# Substitutions in a minibinder against a YbaK domain protein

The target was a YbaK/aminoacyl-tRNA synthetase-associated domain-containing protein from Enterobacterales.

Target sequence: MDEHAVLKLLNELDISFRYISHPEVKTVADHATFAADFPAQLLKNLLLKNSSGKHFYLYILDGNKKADLRGLALQLKESRLSFASSDELLETLGVEPGGVTPFAIPHNKVRDIRIVIDPSVSPSQPLGFHPLVNTASVCISKTNLLRLLEFYGFFPVDIQTGGMFWLLVRKAELLK

Starting binder sequence: SREAKIQVLREVLGDDFEDLKKDPNNLDVLLKAVDIAARSDLSYNEKKFRLKRLFKEETKNPEVYRFLMKKFFQ

Backbone model:
Amino acid sequence: MDEHAVLKLLNELDISFRYISHPEVKTVADHATFAADFPAQLLKNLLLKNSSGKHFYLYILDGNKKADLRGLALQLKESRLSFASSDELLETLGVEPGGVTPFAIPHNKVRDIRIVIDPSVSPSQPLGFHPLVNTASVCISKTNLLRLLEFYGFFPVDIQTGGMFWLLVRKAELLK
Amino acid sequence: SREAKIQVLREVLGDDFEDLKKDPNNLDVLLKAVDIAARSDLSYNEKKFRLKRLFKEETKNPEVYRFLMKKFFQ
């Protein structure tokens, strides 16, 4: 699957999105030079594995939130979580480090992956994801992310972690 | 409404809100934080940037500033 196939799929699912071209980015920090004008939440997409390596997790969280792997492991009832290796990224999702995205999920033919969406992911603001290239971002709503994941046959696991900024935004947006 | 914003702050901060509101500067900062968070014309990243700036520039008590940064962003 390539960038063109990603955009075609979104159109076939009738998913509204915004496409943004930008300089190559490998980390959330690379976005920092223009992050104030970026029209979506900056996210981290992490491929994690449990101690046995039998269960993999695609963990999606706010780009500025420090991932608490120990806390996450406890919530998922795992003894320990660690980052997937570069080889595991390539085999599982067909991506290099820094290229992890939900759009890569269909590449996976070999791993048991569960999707974990952190509470820091906004329920109401556009979310930015790389469409299998790191020179562009596709901005979609959380609702449409969930539609995409359901199309792939995935229902994300709920977790509780981190600071209260996401909760403030969630509650304040309901004041309308 | 002001009361609806206060209810949001109670839900987000719990008992910490009751302590913080005793100082009018803290309450003013928190109400402005709700205003920023509620703006539909701002992206999530822009809300984050503006909240951090608000806390840094308008919170008079440095210990409250450090508490707010930790509470909301750590």
């Amino acid at each position: 699957m390539d960038e063109h196939a990603v955009l075609k799929l979104l159109n076939e699912l009738d998913i509204s999105f915004r496409y943004i071209s930008h300089p190559e980015v490998k980390t959330v920090a690379d976005h920092a030079t223009f992050a104030a004008d970026f029209p979506a939440q900056l996210l981290k997409n992490l491929l994690l594995k449990n101690s046995s390596g039998k269960h993999f997790y695609l963990y999606i969280l706010d780009g500025n939130k420090k991932a608490d792997l120990r806390g996450l492991a406890l919530q998922l009832k795992e003894s320990r979580l660690s980052f997937a290796s570069s080889d595991e990224l390539l085999e599982t999702l067909g991506v290099e480090p820094g290229g992890v995205t939900p759009f890569a999920i269909p590449h996976n033919k070999v791993r048991d992956i569960r999707i974990v969406i952190d509470p820091s992911v906004s329920p109401s603001q556009p979310l930015g994801f790389h469409p299998l290239v790191n020179t562009a971002s596709v901005c979609i709503s959380k609702t449409n992310l969930l539609r995409l994941l359901e199309f792939y046959g995935f229902f994300p696991v709920d977790i509780q972690t981190g600071g209260m900024f996401w909760l403030l935004v969630r509650k304040a947006e309901l004041l309308k | 409404s002001r009361e609806a914003k206060i209810q949001v702050l109670r839900e987000v901060l719990g008992d910490d809100f009751e302590d913080l509101k005793k100082d009018p500067n803290n309450l003013d900062v928190l109400l402005k934080a709700v205003d920023i968070a509620a703006r539909s014309d701002l992206s999530y990243n822009e809300k984050k940037f503006r909240l951090k700036r608000l806390f840094k520039e308008e919170t008079k008590n440095p210990e409250v500033y450090r508490f707010l940064m930790k509470k909301f962003f750590q």

All structures and binding outcomes described here were computed, not measured.

## Trial 1: A4S and A37I

With A4S and A37I, the binder came out behind the starting design, the first reference, in the prediction. Binder A4 in helix 1 had grazed target L175, and A37 in helix 3 had rested against target L168 and V169. The variant could not be placed reliably. Isoleucine may have crowded a site suited to alanine, but neither substitution was tested alone.

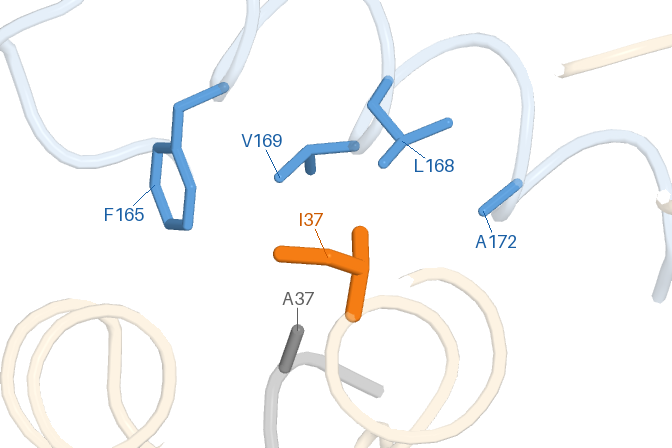
A37I beside target L168 and V169, with the old side chain gray, the new one orange and target residues blue. Only one of the repeated predictions is pictured each time, with dashes for its possible hydrogen bonds; the description keeps to bonds found in a majority of the models.

## Trial 2: Y44L

Y44L, in binder helix 4, left predicted binding about unchanged. Tyrosine had contacted target Q41, S122, Q125 and F165 and hydrogen-bonded to the S120 backbone. In a shifted pose, leucine met target F165, W166 and V169, so nonpolar packing may have offset the lost bond. The reference stayed.

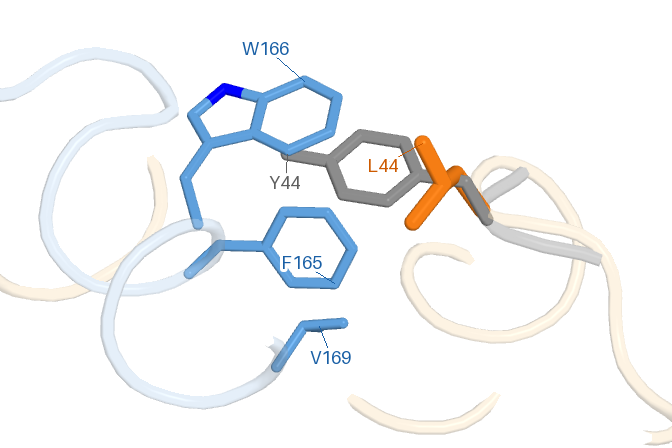
Y44L near target F165, W166 and V169, with the old binder overlaid on the new pose.

## Trial 3: F73L

F73L, in binder helix 5, was computed to be roughly neutral and was not kept. Phenylalanine had lain against target F165, which the smaller leucine only brushed. As the pose shifted, binder Q74 lost its backbone bond to target G163, while Y44 reached target W166, perhaps in compensation.

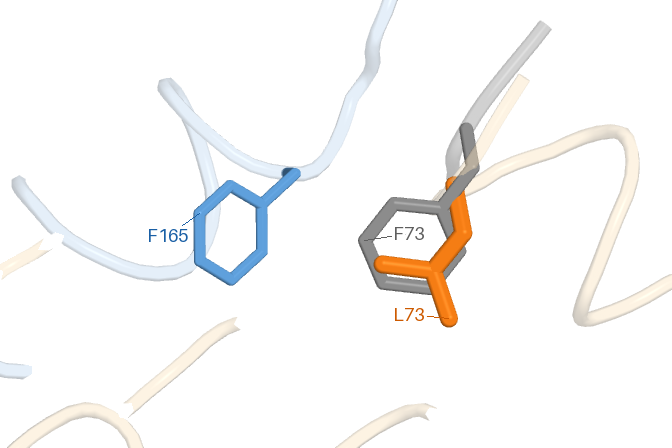
F73L near target F165, with the old binder overlaid on the new pose.

## Trial 4: K48Y

With K48Y in binder helix 4, the modelled interface improved greatly. Lysine had formed a salt bridge with target D62 and touched N64 and F165. Tyrosine instead packed against target F155 and F165, suggesting that an aromatic ring among these phenylalanines was worth more than the charge pair. The binder also moved, bringing its Y44 to target D112 and R114. This variant became the reference.

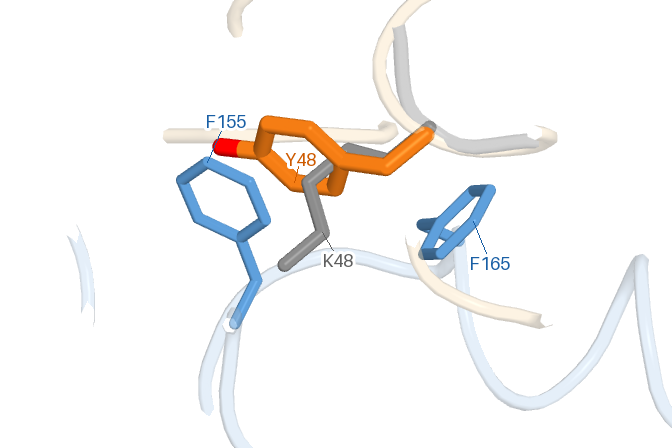
K48Y near target F155 and F165, with the old binder overlaid on the new pose.

## Trial 5: D15E and F49R

Together, D15E and F49R made the design more likely to bind, by the model, and both entered the reference. Binder position 15 in helix 2 made no lasting target contact with either side chain. In helix 4, phenylalanine had touched target G153 and F155; arginine kept the F155 contact and hydrogen-bonded to the G153 backbone. That bond is a plausible cause, although F49R was not isolated.

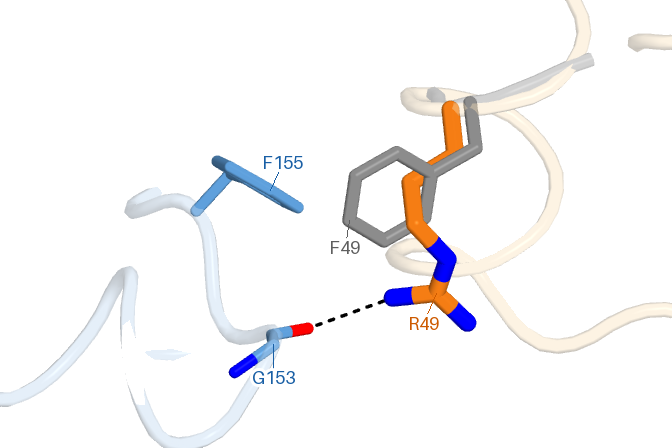
F49R beside target G153 and F155.

## Trial 6: K5F

K5F, in binder helix 1, finished about level with the reference in the prediction and was dropped. Phenylalanine settled against target L175, which lysine had scarcely reached, and binder Y48 gained a hydrogen bond to target E150. Losses may have cancelled these gains, as binder N45 stopped packing against target G153 and F155.

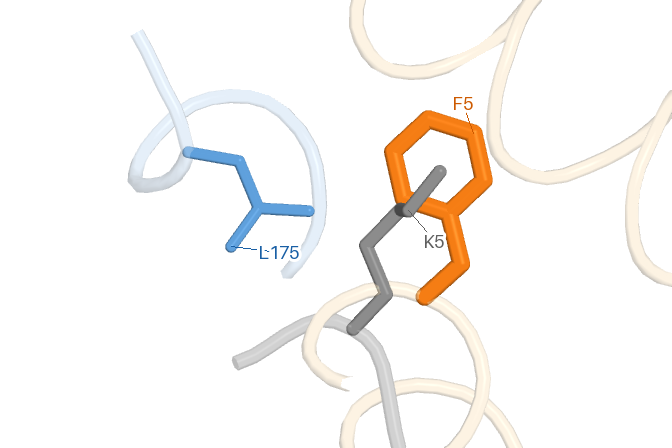
K5F beside target L175.

## Trial 7: N45F and Y48I

The helix 4 pair N45F and Y48I was computed to be strongly unfavorable and was discarded. Binder N45 had hydrogen-bonded to the backbone of target I113 and F155. Phenylalanine, lacking the side-chain amide, found no stable contact. Isoleucine at 48 kept target F165 but lost F155, so either substitution could have contributed.

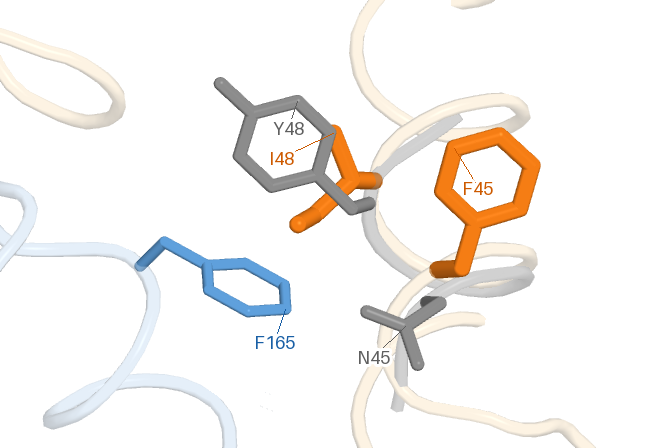
N45F and Y48I with target F165, the old binder overlaid on the new pose.

## Trial 8: Y48K and R49F

When Y48K and R49F restored two starting residues, the modelled interface deteriorated sharply. Lysine touched target F165 but not F155, and phenylalanine retained neither arginine's bond to target G153 nor its F155 contact. This agreed with trials 4 and 5, and the reference kept Y48 and R49.

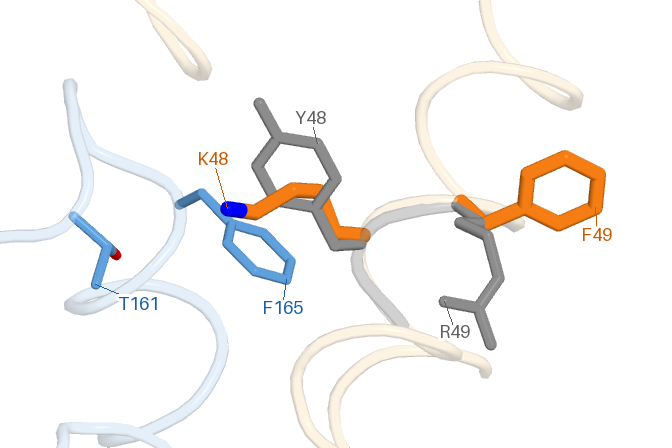
Y48K and R49F with target T161 and F165, the old binder overlaid on the new pose.

## Trial 9: Y44V and K47F

A variant carrying Y44V and K47F was far less likely to bind, by the model, and was set aside. Binder Y44 had nestled among target R114, V157, F165, W166 and V169, while K47, also in helix 4, had formed a salt bridge with target E173. Losing the large ring or the charge could have mattered, but no dependable pose emerged to show how.

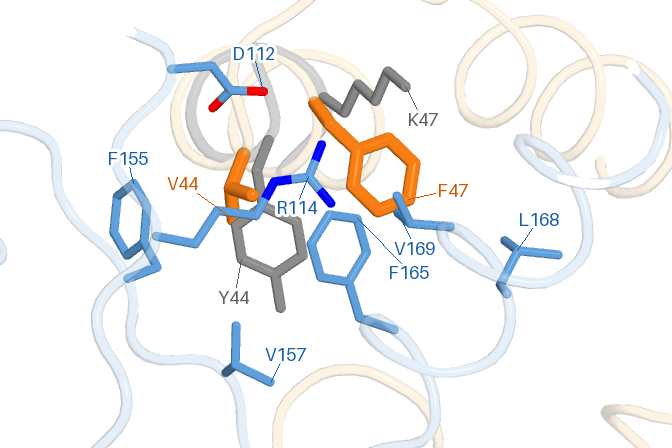
Y44V and K47F near target R114, F165 and V169, with the variant overlaid on the earlier pose.

## Trial 10: Y44L and L68F

Combining Y44L with L68F put the design far behind in the prediction, and the reference stood. Binder position 68 in helix 5 had no persistent target contact before or after. L44 retained target F165, W166 and V169 but lost R114, V157 and the backbone bond to D112. Y44L had been neutral in trial 2, so tyrosine may have mattered more in the pose adopted after K48Y, though L68F could also have hurt.

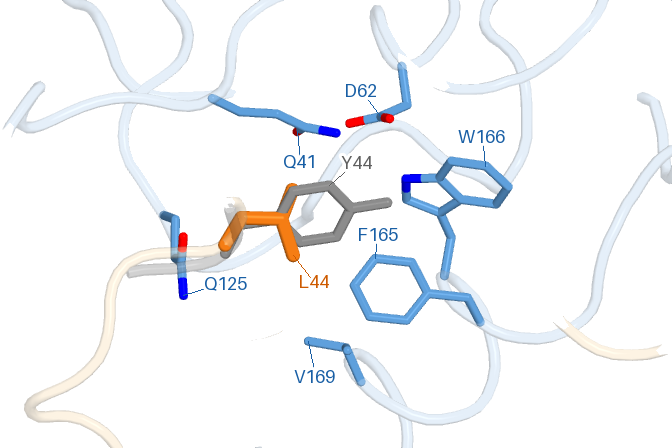
Y44L near target Q41, F165, W166 and V169, with the old binder overlaid on the new pose.

## Trial 11: A37V and Y44F

A37V with Y44F was computed to be highly unfavorable and was not retained. Binder F44 preserved tyrosine's contacts, and V37 added target A172 to L168 and V169. Some packing disappeared elsewhere, including that of binder A38 with target A172. The contacts do not readily explain so large a decline; the missing hydroxyl and valine's bulk both remain candidates.

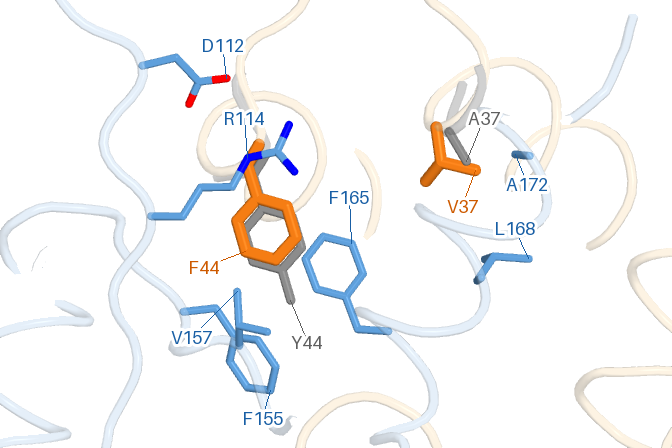
Y44F and A37V with target residues including D112, R114, F165, L168 and A172.

## Trial 12: Y44L and Y48R

Under Y44L and Y48R, the modelled interface deteriorated markedly, leaving the reference in place. Binder L44 held only target F165 and V169, and R48 touched F165 without F155. Binder N45 also lost its bond to target I113, suggesting that the tyrosines had helped to position their neighbors in helix 4.

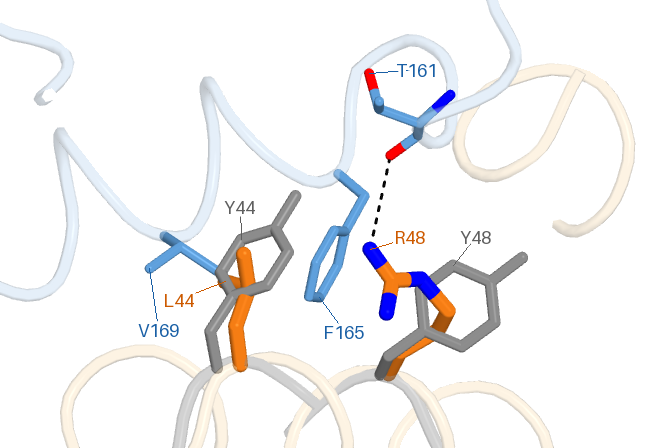
Y44L and Y48R near target F165 and V169, with the old binder overlaid on the new pose.

## Trial 13: L51T and F72H

With L51T and F72H, the design came out ahead in the prediction and became the reference. Threonine in binder helix 4 kept leucine's contact with target F165. Histidine in helix 5 preserved the target M164 contact and the backbone bond to F165, while trading packing against L168 for F165. Binder Q74 also reached target G162. Smaller, more polar residues may have fitted better around F165, but their separate effects are unknown.

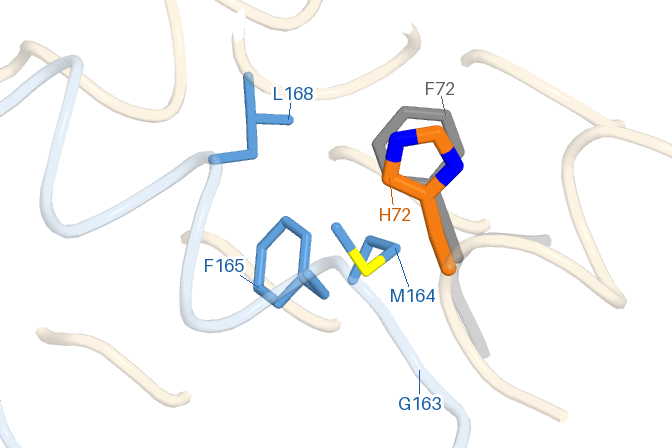
F72H beside target M164, F165 and L168.

## Trial 14: E11W and Y48L

E11W and Y48L left the design much less likely to bind, by the model, and neither was kept. Tryptophan in binder helix 1 lay against target L167 and K171 but gave up glutamate's salt bridge to K171. L48 still touched target F155 and F165. The cost may have come from the lost charge pair, the lost ring at 48, or both.

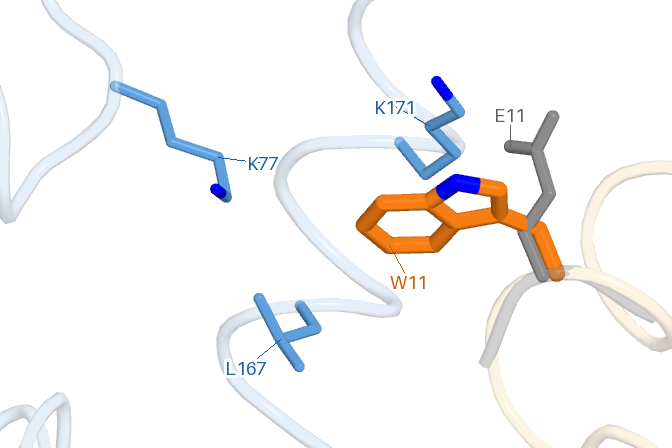
E11W beside target L167 and K171.

## Trial 15: D23N and Y44S

The variant with D23N and Y44S fell far behind in the prediction, so the reference held. Binder loop position 23 had no steady target partner either way. S44 hydrogen-bonded to target D112 and R114 but no longer reached V157, F165 or V169. The new polar bonds probably could not replace the ring's nonpolar packing, although an effect of D23N was not excluded.

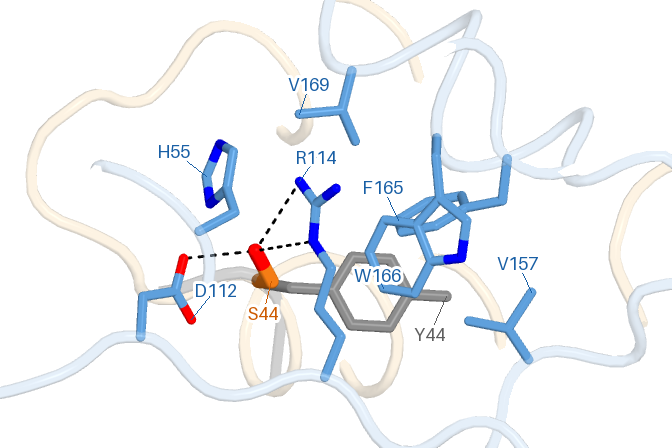
Y44S with target D112, R114, V157, F165, W166 and V169.

## Trial 16: Y44L and Y48R

Y44L and Y48R, now added to the reference containing T51 and H72, were again computed to be strongly unfavorable and were dropped. Binder L44 kept target F165, W166 and V169 but lost D112, R114 and V157, while R48 lost target F155. As in trial 12, the bond from binder N45 to target I113 disappeared.

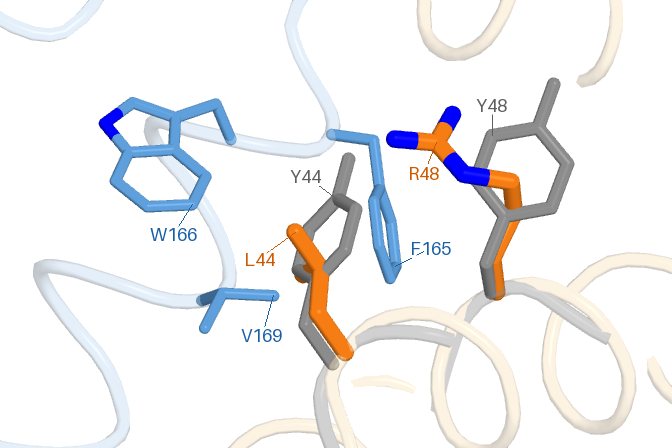
Y44L and Y48R near target F165, W166 and V169, with the old binder overlaid on the new pose.

## The final design and what the target wants

The best design came from trial 13. It carried D15E, K48Y, F49R, L51T and F72H and, with a confidently modelled interface, was predicted to be far more likely to bind than the start.

Final binder sequence: SREAKIQVLREVLGEDFEDLKKDPNNLDVLLKAVDIAARSDLSYNEKYRRTKRLFKEETKNPEVYRFLMKKHFQ

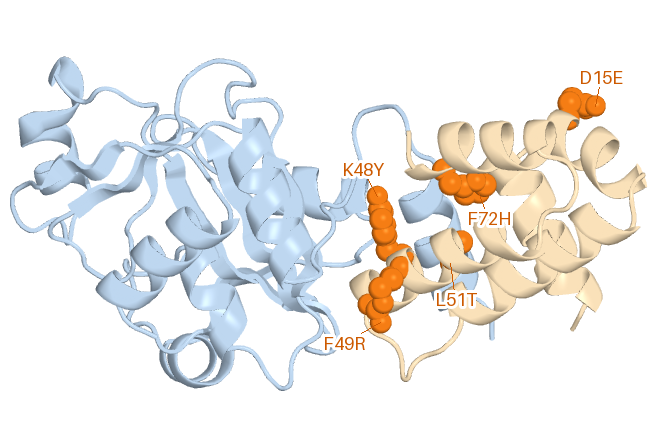
The final complex, with the target pale blue, the binder pale orange and side chains that differ from the start as orange spheres.

The predictions favor a binder whose helix 4 presents tyrosines around target F165: Y48 toward F155, and Y44 toward R114, V157, W166 and V169. The evidence is clearest for Y48, the only gain from a lone substitution. Beside these rings, the favored design uses N45 and R49 to hydrogen-bond to the target backbone, and accommodates polar T51 and H72 against F165. Its small nonpolar V8, V12, A37 and A38 cover the target helix around L168 and A172, while its E11 and K47 pair with target K171 and E173.

The predictions argue against charged or aliphatic residues at binder position 48 and against replacing Y44 once Y48 is present. Enlarging A37, or putting aromatic residues in place of E11, N45 or K47, also appears unfavorable, although each was tested only alongside another substitution.